# Editing a minibinder against bacterial thioredoxin

The starting design is an 81-residue helical minibinder that lays its third helix across bacterial thioredoxin, beside the target's active-site cysteines.

Target sequence: MTVHFNKEGFEKALATGQPVLVDFWAGWCGPCKMLAPTIEAIGEQYEGKAIVGKLDVDEEQELAIRYGVMSIPTVIFFKDGAEVERKVGVMPVQVYTDVLDKLG

Starting binder: SPEEREEIKELSKIIVYLLEKYGKADDDIYNRMKYLEEKILAYGNPGLIIYLKSLVDNFELFTVDEAINTLKQMLRIADAQ

Computed backbone of the complex, before any changes:
């Protein structure tokens, strides 16, 4: 399932060293809502293989700024606590799963 | 600067007015949003950039009502400064 990150949860996820997918979103963002079912499906598919979560940029403004998220939806991928890739805008599910498969 | 912030607010209000009056997000609206994006990027306020750049990057995916709401939220942030 997908995790709803606050700062603490996000930092703990990165500290595991596992692949982490973070969907940066906000309630005002229609395209973010269009992407949500895809992110949920990925969270189910990669349970035990990656940490898949969502981060509300209105609630976690510091993190959005830290990672230079200037447009949403943006999906950022981490491995060993470091950003390894990002995808801006709404993408087909395979774009995200291809990245996770490379990290895995 | 305060002058850049006021310009951003005025351009945003014009776009909201046009969206509310005509109920359509056409090429003219897109071009106005692109111009406003250039101004916000030059201004360099991360709290404002995310609203408009998200709209521009996903222009075809936002409804008119969502675009209006997003711009109004951006204006509220700008007014609070």
């Amino acid at each position: 399932m997908t995790v709803h990150f606050n700062k603490e949860g996000f930092e703990k996820a990165l500290a595991t060293g596992q692949p982490v997918l973070v969907d940066f979103w906000a309630g005002w963002c229609g395209p973010c809502k269009m992407l949500a079912p895809t992110i949920e499906a990925i969270g189910e598919q990669y349970e035990g293989k990656a940490i898949v979560g969502k981060l509300d940029v209105d609630e976690e403004q510091e993190l959005a700024i830290r990672y230079g998220v200037m447009s949403i939806p943006t999906v950022i991928f981490f491995k060993d606590g470091a950003e390894v890739e990002r995808k801006v805008g709404v993408m087909p599910v395979q774009v995200y799963t291809d990245v996770l498969d490379k990290l895995g | 600067s305060p002058e850049e912030r006021e310009e951003i607010k005025e351009l945003s209000k014009i776009i909201v007015y046009l969206l509310e009056k005509y109920g359509k997000a056409d090429d003219d609206i897109y071009n106005r949003m692109k111009y406003l994006e250039e101004k916000i990027l030059a201004y360099g306020n991360p709290g404002l950039i995310i609203y408009l750049k998200s709209l521009v990057d996903n222009f075809e995916l936002f409804t008119v009502d969502e675009a209006i709401n997003t711009l109004k939220q951006m204006l509220r942030i700008a007014d609070a400064q």

Nothing here is measured: the structures are predicted, and each effect reflects how a model rates the interface.

Along helix 3, binder Ile49, Ile50 and Lys53 gather around target Met70, while binder Ser54 and Asn58 hydrogen-bond to the backbone of target Ile72. Binder Leu61 and Phe62 cover target Pro31, and binder Tyr51 and Thr70 lean against target Trp28. Each round edits the best design so far.

## 1. What does Thr70Ile do in helix 4?

It is predicted to be neutral, and the starting design stays. Isoleucine still rests against target Trp28 but lacks the hydroxyl that bonded to its backbone, suggesting that this hydrogen bond is dispensable.

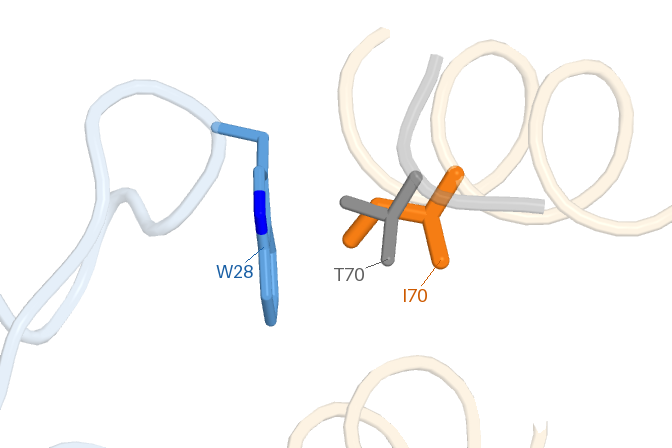
Thr70Ile beside target Trp28, with the old side chain in gray, the new one in orange and the target in blue. In every panel, a dashed line is a polar contact in that particular model; the discussion ignores those that don't recur across predictions.

## 2. How does Ile50Tyr fare in helix 3?

The calculation strongly disfavors it. Isoleucine nestles against target Val57, Val69 and Met70. Tyrosine trades Val69 for Trp28 and hydrogen-bonds to target Asp58, Gln61 and the Val57 backbone. These bonds apparently cannot compensate for putting a bulky, polar-tipped ring on a hydrophobic patch.

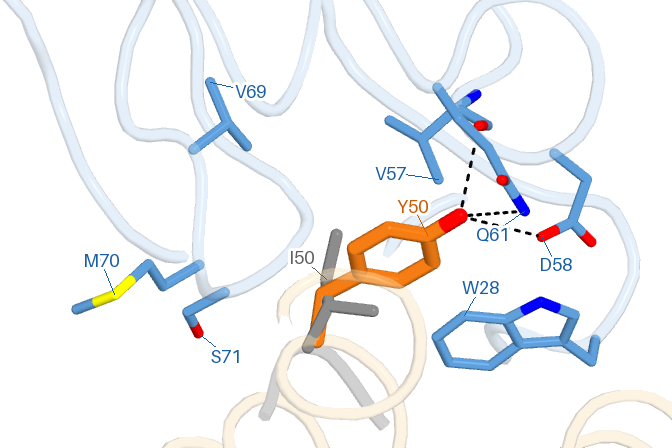
Ile50Tyr among target residues including Val57, Asp58, Gln61, Val69 and Met70.

## 3. What comes of Phe62Leu in the loop after helix 3?

This variant is predicted to bind much more weakly. Phenylalanine covers target Cys29 and Pro31, whereas leucine reaches only Pro31, and binder Ser54 stops packing against target Ile72. The broad, flat ring may help seat the neighboring helix.

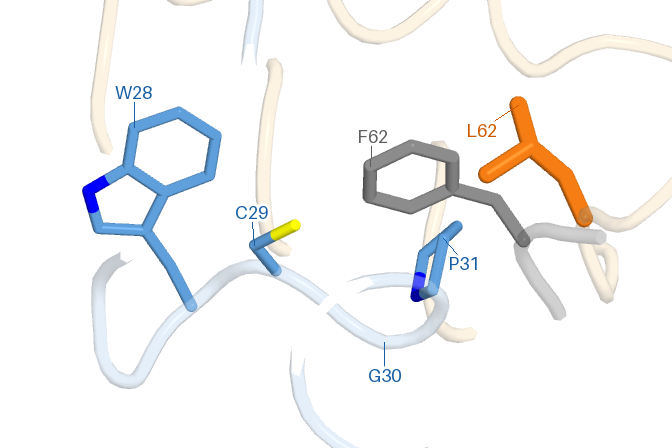
Phe62Leu next to target Trp28, Cys29, Gly30 and Pro31.

## 4. What happens with Gly47Ala + Thr70Val?

The pair is predicted to be advantageous and becomes the best design so far. Position 47, in helix 3, makes no lasting target contact before or after, though alanine generally steadies a helix. Valine stays against target Trp28 without the backbone hydrogen bond.

Elsewhere, target Trp28 gains packing from binder Ile50 and a hydrogen bond from binder Tyr51, while binder Lys53 leaves target Ser71. Neither edit can be credited alone.

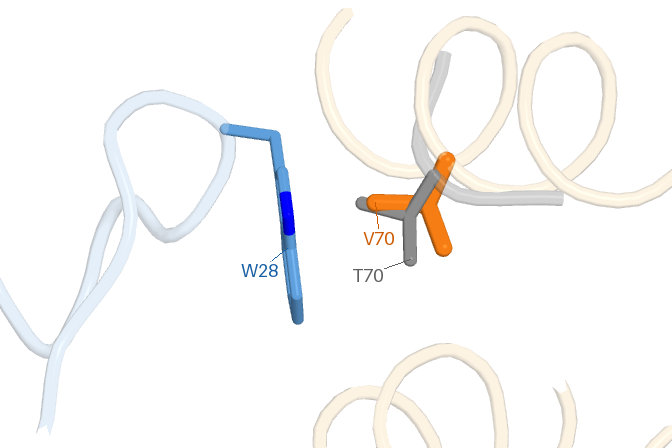
Thr70Val alongside target Trp28.

## 5. Where does Asn58Tyr + Gln73Leu lead?

It leads to weaker predicted binding and is set aside. In helix 3, tyrosine extends to target Pro73 and Gly89, exchanging the hydrogen bond to the Ile72 backbone for one to Gly89. In helix 4, leucine settles on target Trp28, which glutamine only grazed. However, binder Ser54 and Leu61 lose their packing on target Ile72 and Val90, respectively, so the added bulk may disturb the existing fit.

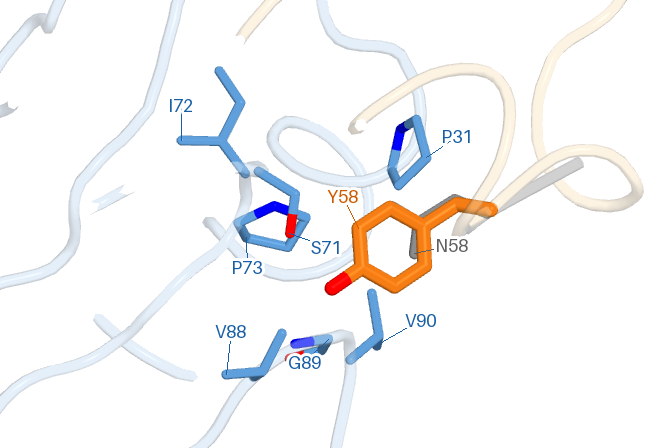
Asn58Tyr with target residues including Pro31, Ile72, Pro73 and Gly89.

## 6. What is the effect of Ile50Val + Phe62Met?

Together they are predicted to be very damaging. Valine retains target Trp28 and Met70 and adds Ile72. Methionine touches only target Pro31, where phenylalanine in the best design so far also reaches Trp28 and Cys29, and binder Leu61 loses target Met34. The resemblance to round 3 points to the missing ring, although valine may contribute.

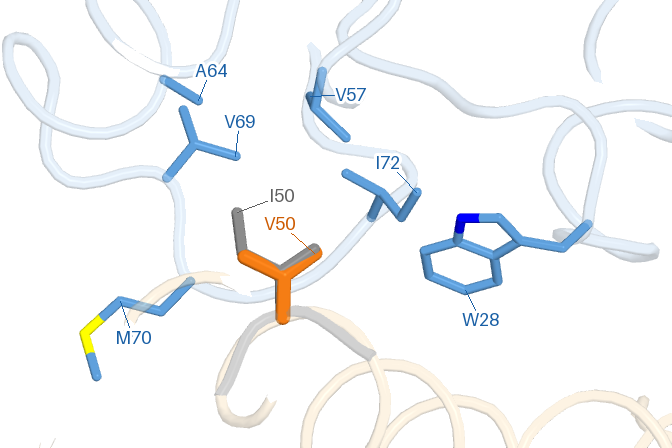
Ile50Val amid target residues including Trp28, Met70 and Ile72.

## 7. Does Tyr51Phe make a difference?

Yes, it is predicted to be deleterious. The ring still lies against target Trp28, but removing the hydroxyl removes the hydrogen bonds to target Trp28 and Asp58. Binder Ile50 also slips off that tryptophan. This helix 3 position seems to need a polar group as well as bulk.

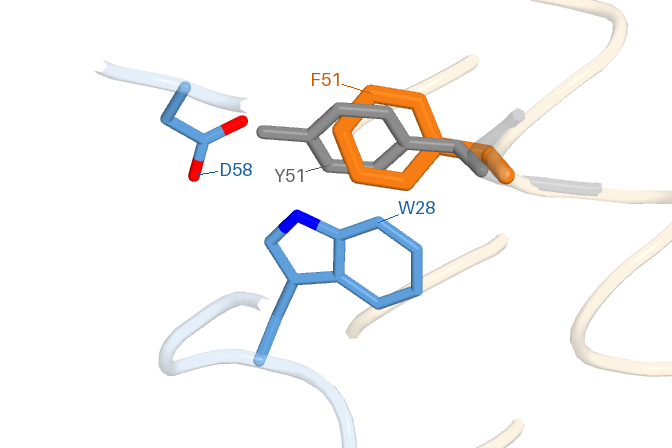
Tyr51Phe facing target Trp28 and Asp58.

## 8. How does helix 3 take Lys53Leu + Ser54Leu?

The pair is heavily disfavored by the calculation, which cannot place the binder reliably. Previously, lysine lay along target Met70, and serine fitted against target Trp28 and Ile72, bonding to the latter's backbone. Leucine may be too large for the serine's niche, but the new contacts are unknown.

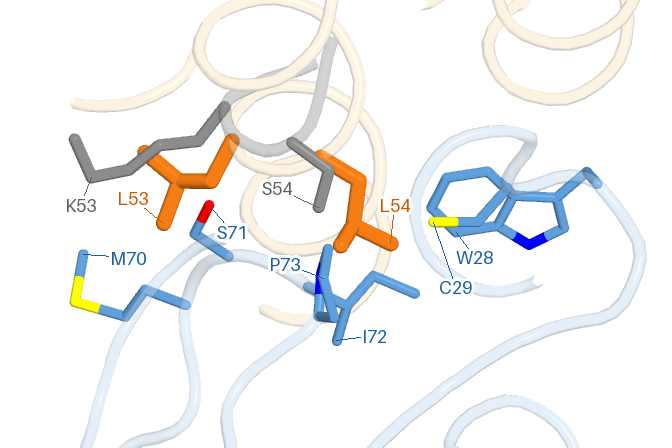
Lys53Leu + Ser54Leu laid onto the earlier design's pose, near target Trp28, Met70, Ser71 and Ile72.

## 9. What does Glu66Trp + Val70Met do in helix 4?

Predicted binding is far weaker, and the binder's placement becomes uncertain. Glutamate only skimmed target Gly30, while valine sat against target Trp28. Both replacements are larger and could crowd this edge of the site, though that remains a guess.

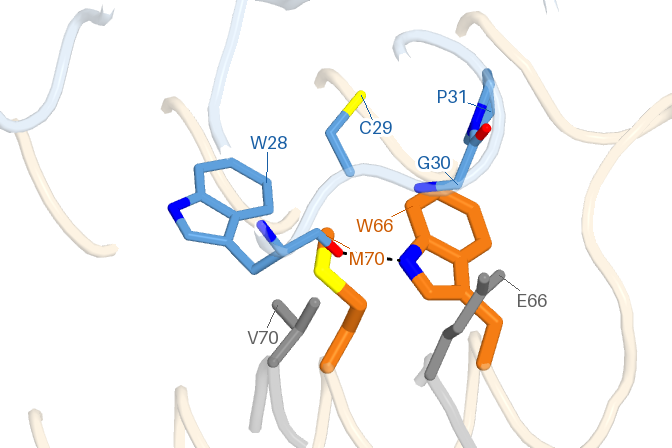
Glu66Trp + Val70Met with target Trp28, Cys29, Gly30 and Pro31.

## 10. What about Ser54Lys + Glu66Ser?

This combination is predicted to be severely damaging, with no dependable model of the complex. As in round 8, a much larger residue replaces the serine tucked against target Trp28 and Ile72. Crowding there seems a likelier cause than losing glutamate's faint contact with target Gly30, but neither round isolates position 54.

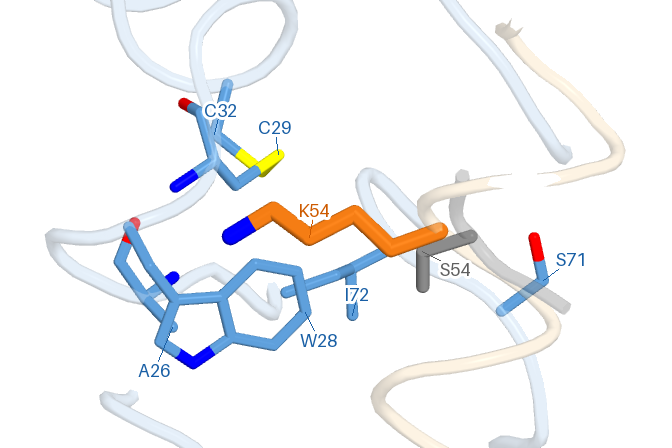
Ser54Lys superimposed on the earlier design's pose, near target Trp28, Cys29, Cys32 and Ile72.

## 11. Does Leu52Ile change anything?

Very little: it is predicted to be tolerated, and is not carried forward. Although position 52 belongs to helix 3, neither side chain consistently touches the target, which probably explains the indifference.

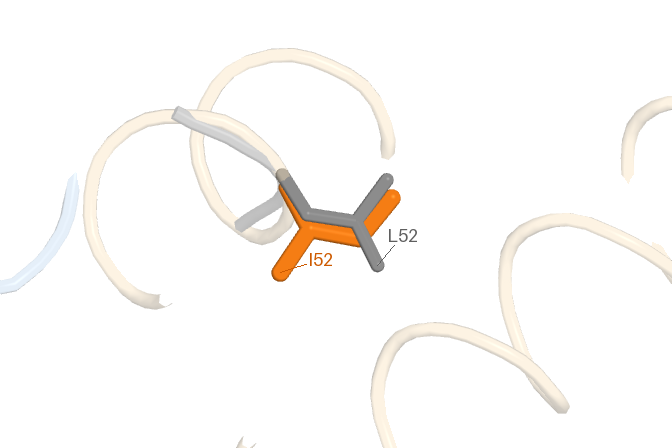
Leu52Ile, with no target residue near enough to draw.

## 12. How does Phe62Leu fare with Ala47 and Val70 in the binder?

Once again the calculation strongly disfavors it. Phenylalanine spans target Trp28, Cys29 and Pro31, whereas leucine now holds no stable contact, and binder Leu61 loses target Met34. Seeing this in both backgrounds suggests that hydrophobicity alone cannot replace the ring's shape.

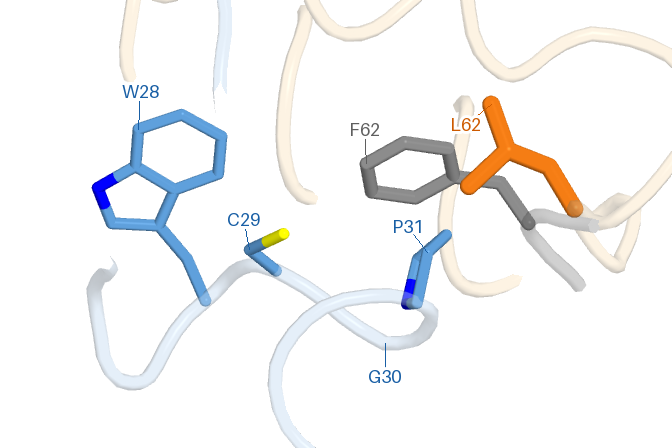
Phe62Leu beside the target stretch from Trp28 to Pro31.

## 13. What follows from Ile49Phe + Leu61Ile?

These helix 3 edits are predicted to be highly deleterious. Phenylalanine still meets target Met70, and isoleucine still meets target Pro31, Met34 and Val90. Binder Lys53 regains target Ser71 and binder Ile50 loses target Trp28, but such small shifts do not explain so large a drop.

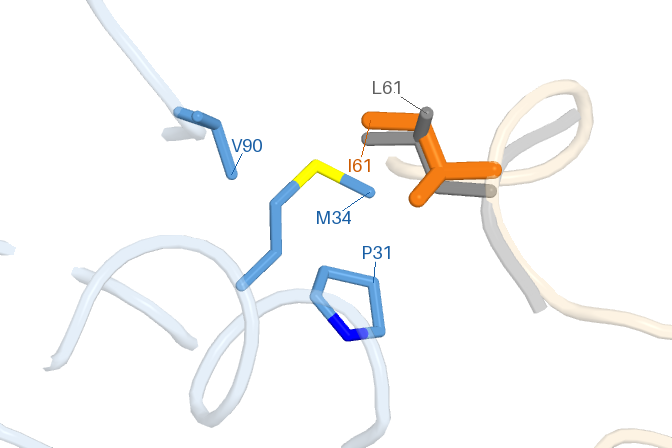
Leu61Ile with target Pro31, Met34 and Val90.

## 14. How does Ile49Met + Lys53Arg turn out?

The variant is predicted to bind far more weakly. Both helix 3 positions keep touching target Met70, arginine adds target Ser71, and binder Ile50 parts from target Trp28. The contacts again offer little explanation. This round and the previous one both replace Ile49, hinting that its compact, branched shape matters.

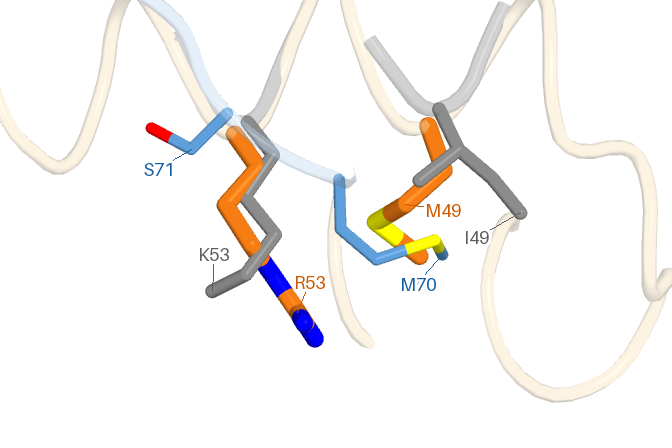
Ile49Met + Lys53Arg around target Met70 and Ser71.

## 15. What does Tyr51Arg do?

It is predicted to be beneficial, giving a new best design so far. Arginine preserves the packing on target Trp28 and replaces tyrosine's hydrogen bonds with a salt bridge to target Asp58. Binder Ile50 loses target Trp28 here too, so that contact appears unnecessary. Phenylalanine, tyrosine and arginine form a sensible series, offering the acidic side chain no partner, a neutral donor and an opposite charge.

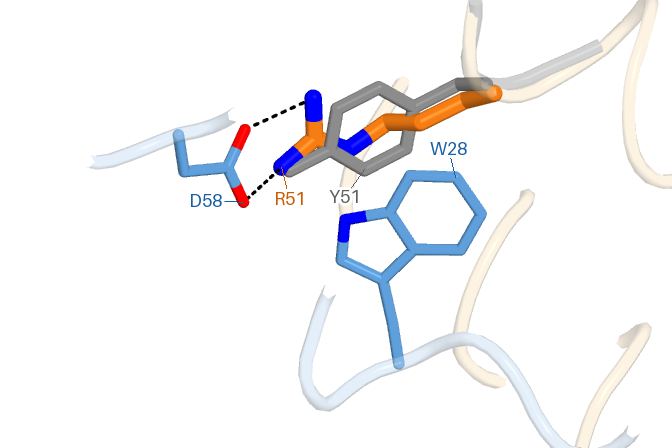
Tyr51Arg facing target Trp28 and Asp58.

## 16. What is the effect of Ser12Val + Asp79Asn?

The pair is predicted to be neutral and is not adopted. These positions, in helices 1 and 4, have no persistent target contact before or after the edits.

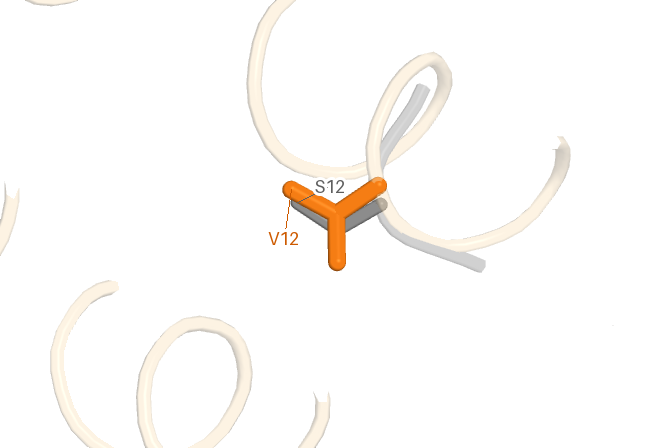
Ser12Val, with no target residue within drawing range.

## What thioredoxin wants from a binder

The best design overall carries Gly47Ala + Tyr51Arg + Thr70Val. Its interface is confidently modelled, and it is predicted to bind much more tightly than the start.

Final binder: SPEEREEIKELSKIIVYLLEKYGKADDDIYNRMKYLEEKILAYGNPALIIRLKSLVDNFELFTVDEAINVLKQMLRIADAQ

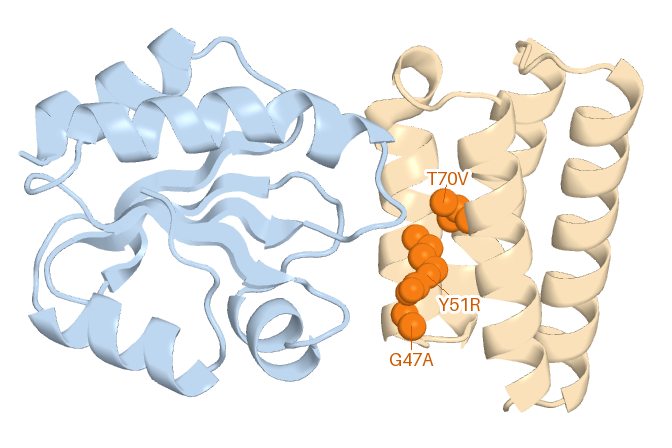
The final complex, with the target in pale blue, the binder in pale orange and side chains that differ from the start as orange spheres.

The predictions favor an interface carried by helix 3, with branched hydrophobic residues at either end: binder Ile49 and Ile50 around target Met70, and binder Leu61 against target Pro31, Met34 and Val90. Between them, binder Ser54 and Asn58 hydrogen-bond to the target's Ile72 backbone, and binder Asp57 to target Ser71.

Single edits give the clearest preferences: isoleucine at binder position 50, arginine at 51 to pair with target Asp58, and phenylalanine at 62 to cover target Cys29 and Pro31. At binder position 70, a compact branched residue against target Trp28 appears sufficient without a hydrogen bond.

The predictions argue against tyrosine at binder position 50, a purely nonpolar ring at 51 and losing the ring at 62. Paired edits also caution, less decisively, against enlarging binder Ser54 or Asn58, replacing Ile49, or adding bulk at 66 and 70 together.